Nanobody variants against a putative adenine-specific methylase

The target, a putative adenine-specific methylase or one domain of it: MSVHFSSKTDNWYTPQYIIDDVCEAYGLGWFELDACASKENAKADIFYTKEDNGLTKNWSAYDSVWCNPPYGREIGKWIKKAYEESLKGAWVCMLIPSRTDTKWWHDYVMKGDITFIKGRIKFGGSKNSAPFPSALVVFDKNKMENN

The starting nanobody: QVQLVESGGGLVQAGGSLRLSCAASGRTSSIGAMGWFRQAQGKEREFVATIYWRSGSTYYTNSVKGRFTISRDDATNTVYLQMNSLKPEDTAIYYCAAALRGGFFGYDDESRYVYWGQGTQVTVSS

Predicted complex (target, then binder):
Amino acid sequence: MSVHFSSKTDNWYTPQYIIDDVCEAYGLGWFELDACASKENAKADIFYTKEDNGLTKNWSAYDSVWCNPPYGREIGKWIKKAYEESLKGAWVCMLIPSRTDTKWWHDYVMKGDITFIKGRIKFGGSKNSAPFPSALVVFDKNKMENN
Amino acid sequence: QVQLVESGGGLVQAGGSLRLSCAASGRTSSIGAMGWFRQAQGKEREFVATIYWRSGSTYYTNSVKGRFTISRDDATNTVYLQMNSLKPEDTAIYYCAAALRGGFFGYDDESRYVYWGQGTQVTVSS
């Protein structure tokens, strides 16, 4: 049985404990912007939906940005966007599949602070744990410029 | 180093209540979460409840939701587990555990909890 049929969408809703873990790890009280959300699952008071299209927005107006992008063909565009916004001053944390063999992994993710998540996440809206391993990447201009 | 000392265990009849306490000392500023695991005789240790230090968010295993409440007192670095409506299947050694700030993902992943108390026995008679 193909696992992609059990999912039906690119939308993998973030479980709240992932947010709590990142906030504890980096000393954040909360995220100011969720750049890729739904009204039902937004992780910040300010958020962009699919209809808003976060790719077209200025994230650097916010100190801390959460982004769990669509995991389909366009994921690389979201990763590139997050990296570019971080160069303008946004602190961006993304939750993405650990696809270390991709161009976007080497072009962008490798520039950030990567945390590999043990086990498989049970994302909201799914009966089963994800069929892929996950990573967090933080893009922080201050750390990237100092390297 | 963080040291954890549990108290409050004992014998109670089914339907009764107990309150467990866990006092943390040492380098307590390094704590990111504190919680409780339990181990019944002949079974693997299992997650019960935890509270995240910065956010205050609480997480529970399903079998205790609505009956157990975890809370904390920042002034004394103490975490409490209020256990109501106790059942014989709650009988176990209860361990306090702490995870460090900045190094854990997964509230119920035992391997992330690096400091452990010695355990306190809770026995629920029917």

The site centres on an acidic target helix bearing Tyr17, Asp20, Asp21 and Glu24, with Lys118 on a nearby loop. The binder engages it through CDR2 and CDR3. Numbering is sequential along each chain rather than by an antibody scheme. All structures and binding outcomes here are computed, not measured.

1. Ser55Asp + Phe104Met changes a CDR2 serine whose backbone hydrogen-bonds to target Glu24 and a CDR3 ring resting on target Asp21. In this variant, predicted recognition is far poorer than in the starting design. The binder cannot be placed reliably. An extra carboxylate may be unwelcome beside this helix, but either swap could be responsible.

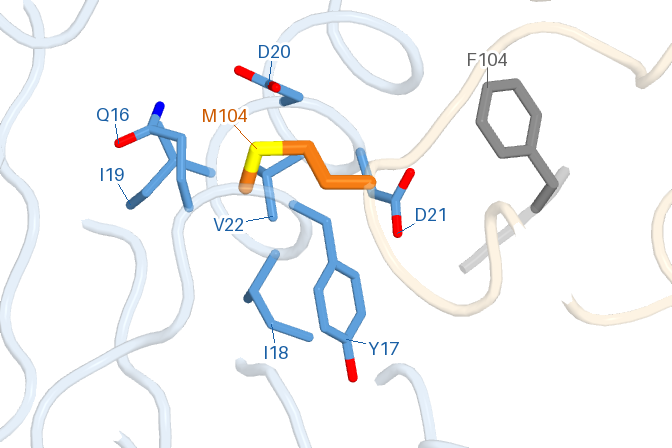
Phe104Met on the earlier pose near target Tyr17, Asp20 and Asp21, with the old side chain gray, the new one orange and target residues blue. Throughout, dashed lines are the polar contacts of just the one model drawn; the text follows the consensus of the predictions, so the two can differ.

2. Ser55Asp + Gly106Glu pairs the same serine swap with one at a CDR3 glycine that grazes target Tyr17 and Asp21. The computed verdict is greatly reduced binding, with no dependable pose. Ser55Asp is the common suspect, though it is never tested alone.

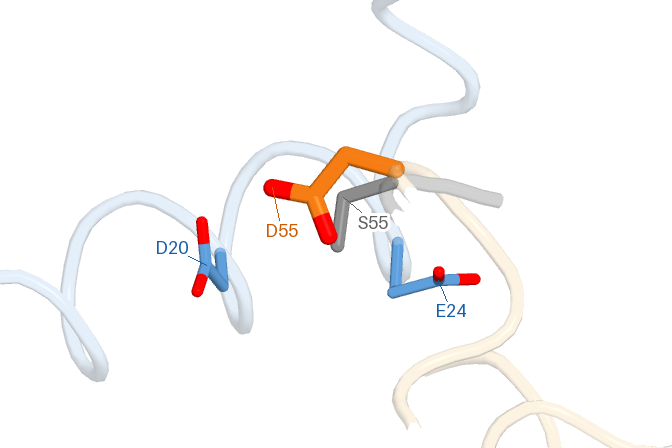
Ser55Asp on the earlier pose, beside target Asp20 and Glu24.

3. Phe105Gly + Ser111Glu alters CDR3 residues that just brush target Asp21 and Lys118, respectively. The pair is predicted to leave the binder holding more tightly, and this variant becomes the current lead. The Gly105 backbone hydrogen-bonds to target Asp21, and Glu111 forms a salt bridge with target Lys118. Binder Ser55 also gains a hydrogen bond to target Asp20, and binder Phe104 meets target Ala25. Backbone freedom and charge pairing may both contribute.

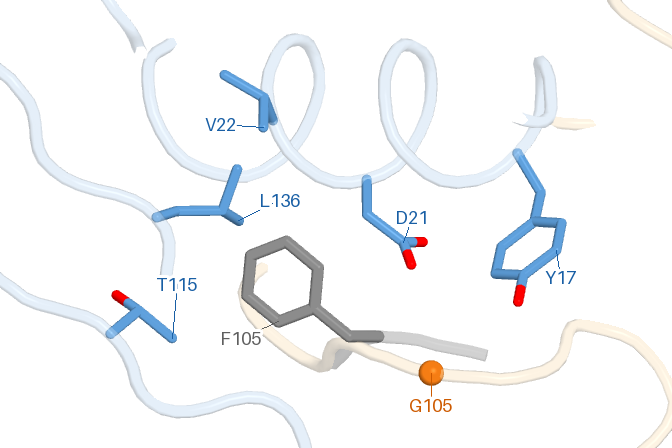
Phe105Gly near target Tyr17, Asp21, Val22, Thr115 and Leu136.

4. Arg101Lys shortens a CDR3 side chain that lies against target Glu24 and forms a salt bridge with it. Predicted binding is about unchanged, so the current lead stays. Lys101 keeps the packing without the bridge, while binder Arg54 trades target Glu24 for Cys23 and Leu28. Those bridges seem dispensable, or the new packing compensates.

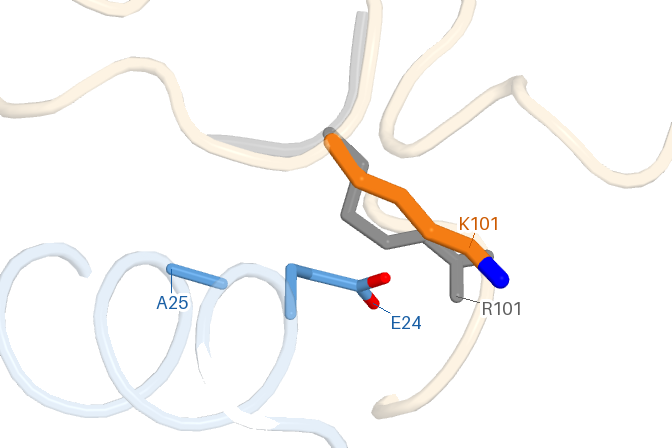
Arg101Lys beside target Glu24 and Ala25.

5. Gly32Lys + Ser55Lys replaces a CDR1 glycine at the edge of target Glu24 and the serine now bonded to target Asp20. Here, modelled recognition is far poorer than in the current lead, and the pose is uncertain. Positive charge is apparently not enough for this acidic helix; either lysine may simply be too long.

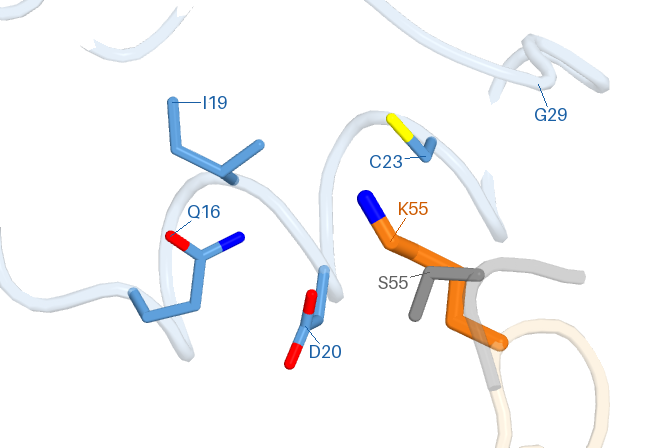
Ser55Lys among target Gln16, Ile19, Asp20, Cys23 and Gly29.

6. Tyr52Val + Glu111Tyr changes a CDR2 tyrosine that spans target Asp20, Asp21 and Glu24 and hydrogen-bonds to Asp21, plus the glutamate paired with target Lys118. The predicted verdict is much weaker binding. No trustworthy pose emerges, but valine lacks the ring and hydroxyl, and tyrosine lacks the charge, so both sets of contacts probably suffer.

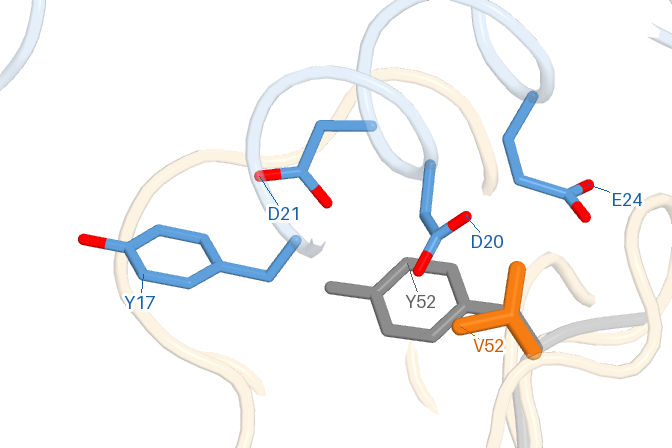
Tyr52Val on the earlier pose, facing target Tyr17, Asp20, Asp21 and Glu24.

7. Ser57Asp + Tyr59Leu replaces two CDR2 hydrogen-bond partners of target Asp20. The tyrosine also leans on target Gln16 and Tyr17 and bonds to the latter's backbone. These swaps are expected to leave the binder holding far less tightly. Its placement is unresolved; plausibly, aspartate repels Asp20 and leucine cannot supply the hydroxyl's bonds.

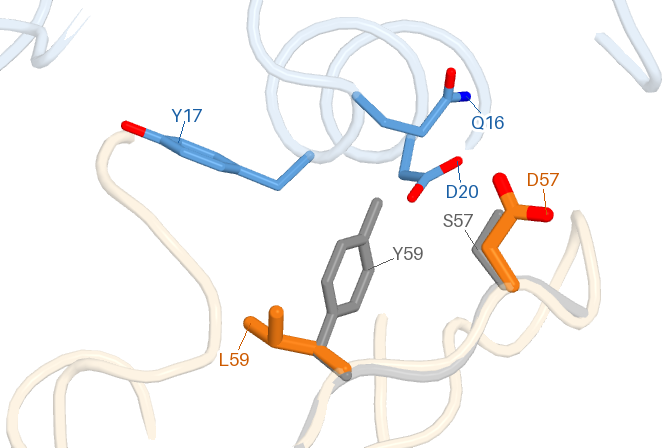
Ser57Asp + Tyr59Leu on the earlier pose, near target Gln16, Tyr17 and Asp20.

8. Ser57Gln changes only that serine, with its hydrogen bond to target Asp20. The prediction is weakened binding relative to the current lead. Gln57 rests against target Gln16 and Asp20 without the bond, suggesting that a longer side chain fits this spot less well than a short hydroxyl.

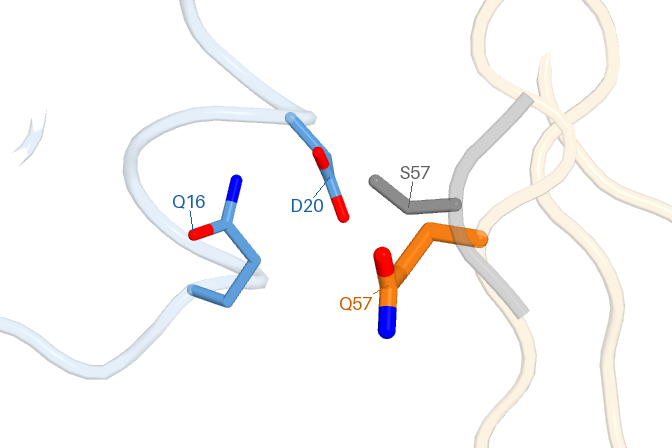
Ser57Gln beside target Gln16 and Asp20.

9. Gly103Pro + Tyr107Asn alters a CDR3 glycine skimming target Asp21 and a ring set against target Tyr17. In this variant, computed recognition is far poorer than in the current lead. Without a reliable pose, I can only suggest that proline constrains the loop or that asparagine sacrifices aromatic packing.

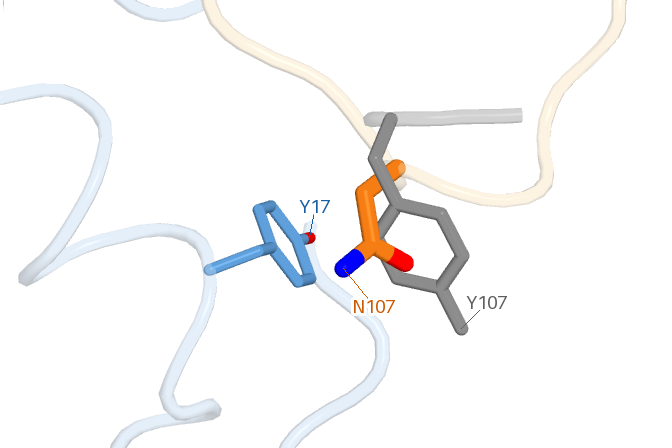
Tyr107Asn beside target Tyr17.

10. Arg101Lys + Gly106Phe revisits the arginine paired with target Glu24 and the glycine grazing target Tyr17. The modelled verdict is reduced binding. Phe106 settles against Tyr17, but Lys101 scarcely reaches Glu24, and binder Arg54 loses its salt bridge there. Since Arg101Lys alone looks neutral, the bulky ring, or its combination with lysine, is the likelier cause.

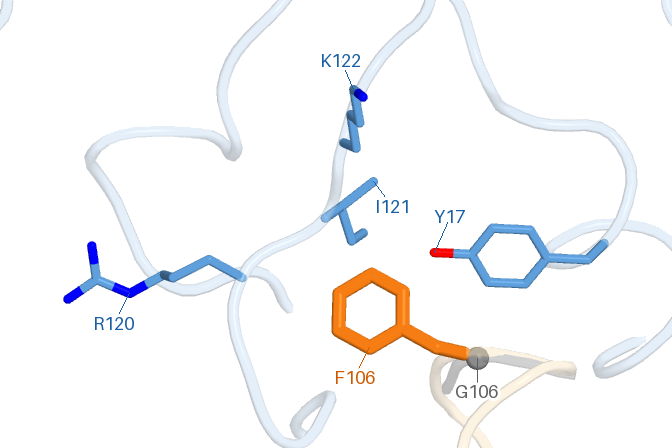
Gly106Phe near target Tyr17, Arg120, Ile121 and Lys122.

11. Gly102Glu adds a side chain where CDR3 lightly touches target Ala25. The binder is predicted to hold about as tightly, and the swap is not kept. Glu102 remains peripheral, which may explain why its charge is tolerated. A new backbone hydrogen bond between binder Arg101 and target Ala25 brings no evident benefit.

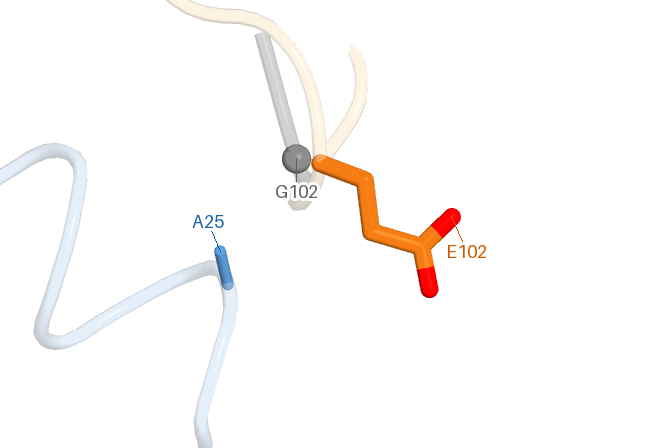
Gly102Glu beside target Ala25.

12. Tyr52Trp enlarges the ring lying across target Asp20, Asp21 and Glu24. Predicted binding improves, making this the current lead. Trp52 keeps the hydrogen bond to Asp21 and covers target Tyr17 and Asp20. Binder Trp53 and Arg54 lose backbone bonds to Glu24, and Arg54 leaves target Gly27, gaining contact with Asp20 and Cys23 and a bond to the Leu28 backbone. The indole probably suits the helix by offering more surface while retaining a donor.

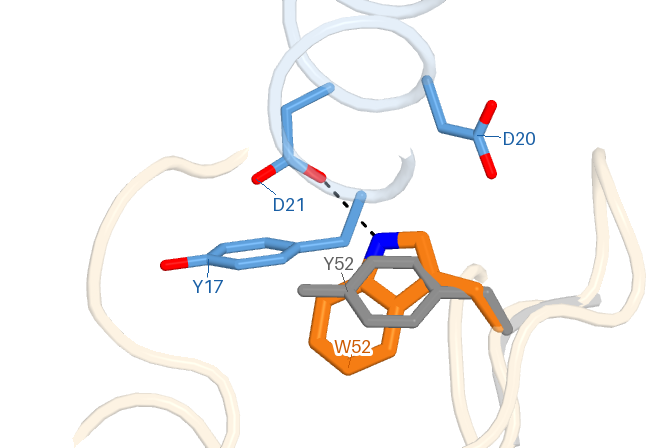
Tyr52Trp near target Tyr17, Asp20 and Asp21, with the old binder laid onto the new pose.

13. Tyr59Phe + Glu111Leu changes the tyrosine that rests on target Tyr17 and bonds to its backbone, along with the glutamate bridging to target Lys118. Predicted recognition is far poorer than in the current lead, with no settled pose. Both replacements are nonpolar, so the missing hydroxyl, the missing charge or both probably matter.

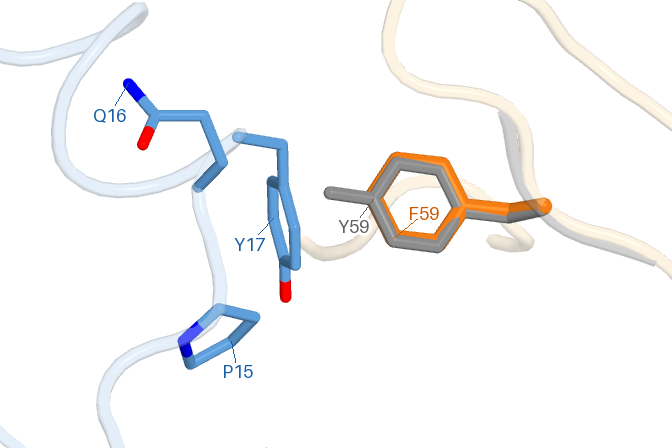
Tyr59Phe on the earlier pose, beside target Pro15, Gln16 and Tyr17.

14. Gly102Leu + Phe104His alters a glycine bordering target Glu24 and Ala25, and the ring now seated among target Asp21, Val22, Ala25, Thr115 and Leu136. The computed verdict is greatly reduced binding. The new contacts are uncertain. Position 102 accepts glutamate, so I suspect the polar histidine in this largely hydrophobic patch, though leucine may contribute.

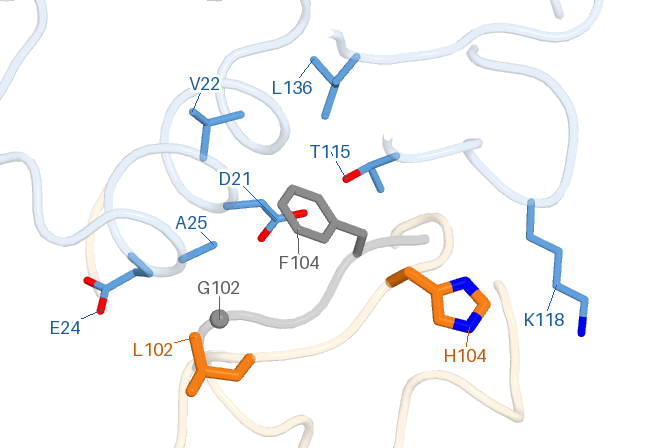
Gly102Leu + Phe104His on the earlier pose, near target Asp21, Val22, Glu24, Ala25 and Leu136.

15. Phe104Leu + Tyr107His changes that same phenylalanine and the tyrosine lying against target Tyr17. Together they are expected to leave the binder holding far less tightly, and no convincing pose results. Leucine is still hydrophobic, hinting that ring size and shape matter at one or both positions.

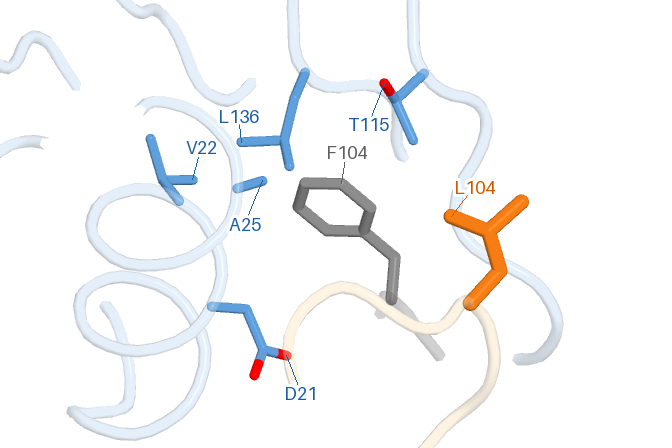
Phe104Leu on the earlier pose, among target Asp21, Val22, Ala25, Thr115 and Leu136.

16. Arg101Lys + Gly106Gln replaces the arginine bridging to target Glu24 and the glycine now brushing target Tyr17 and Lys118. The prediction is improved binding over the current lead, and both swaps are kept. Lys101 retains only packing against Glu24. Gln106 hydrogen-bonds to Tyr17 and the Lys118 backbone and nestles against target Gly119 and Ile121. Its amide may help by linking helix and loop, although this swap is never tested alone.

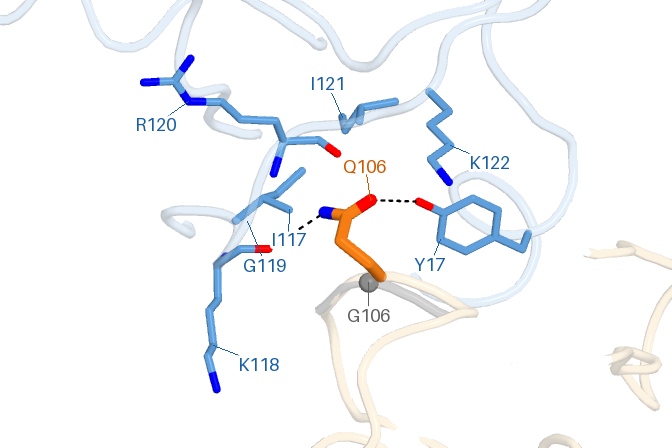
Gly106Gln with target Tyr17 and the loop from Ile117 to Lys122.

The best design overall carries Tyr52Trp + Arg101Lys + Phe105Gly + Gly106Gln + Ser111Glu. It is predicted to bind far better than the start, through a confidently modelled interface.

Its sequence: QVQLVESGGGLVQAGGSLRLSCAASGRTSSIGAMGWFRQAQGKEREFVATIWWRSGSTYYTNSVKGRFTISRDDATNTVYLQMNSLKPEDTAIYYCAAALKGGFGQYDDEERYVYWGQGTQVTVSS

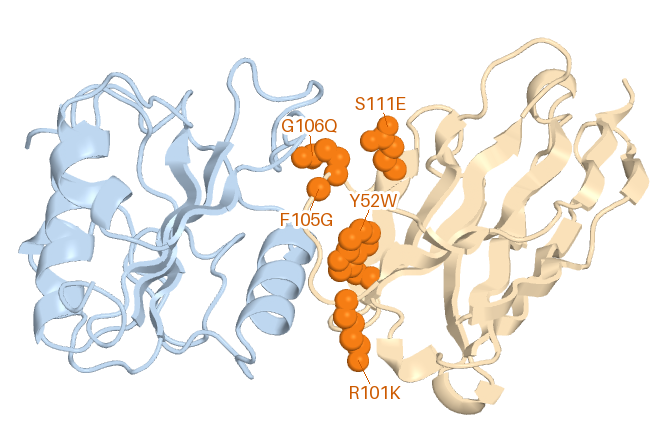
The final complex, with the target pale blue, the binder pale orange and side chains that differ from the start as orange spheres.

In the binder's CDR2, the predictions favor hydrogen-bond donors fitted to the acidic helix: tryptophan at 52, small serines at 55 and 57, and tyrosine at 59, with Arg54 pairing with target Glu24. Single swaps support the choices at 52 and 57; the others rest on paired swaps or modelled contacts.

In CDR3, they favor Phe104 on the target patch around Val22 and Leu136, flexible Gly105, polar Gln106 reaching the target loop, and Tyr107 against target Tyr17. Binder Asp109 and Glu111 pair with target Lys118, binder Asp108 with target Lys122, and binder Arg112 with target Asp21. Position 101 accepts arginine or lysine, and 102 glycine or glutamate.

The predictions argue against charged residues at binder position 55, longer or acidic ones at 57, phenylalanine at 106, smaller replacements for the rings at 52, 59, 104 and 107, and loss of the acid at 111. Most of these cautions come from paired swaps, so the cost of each alone remains uncertain.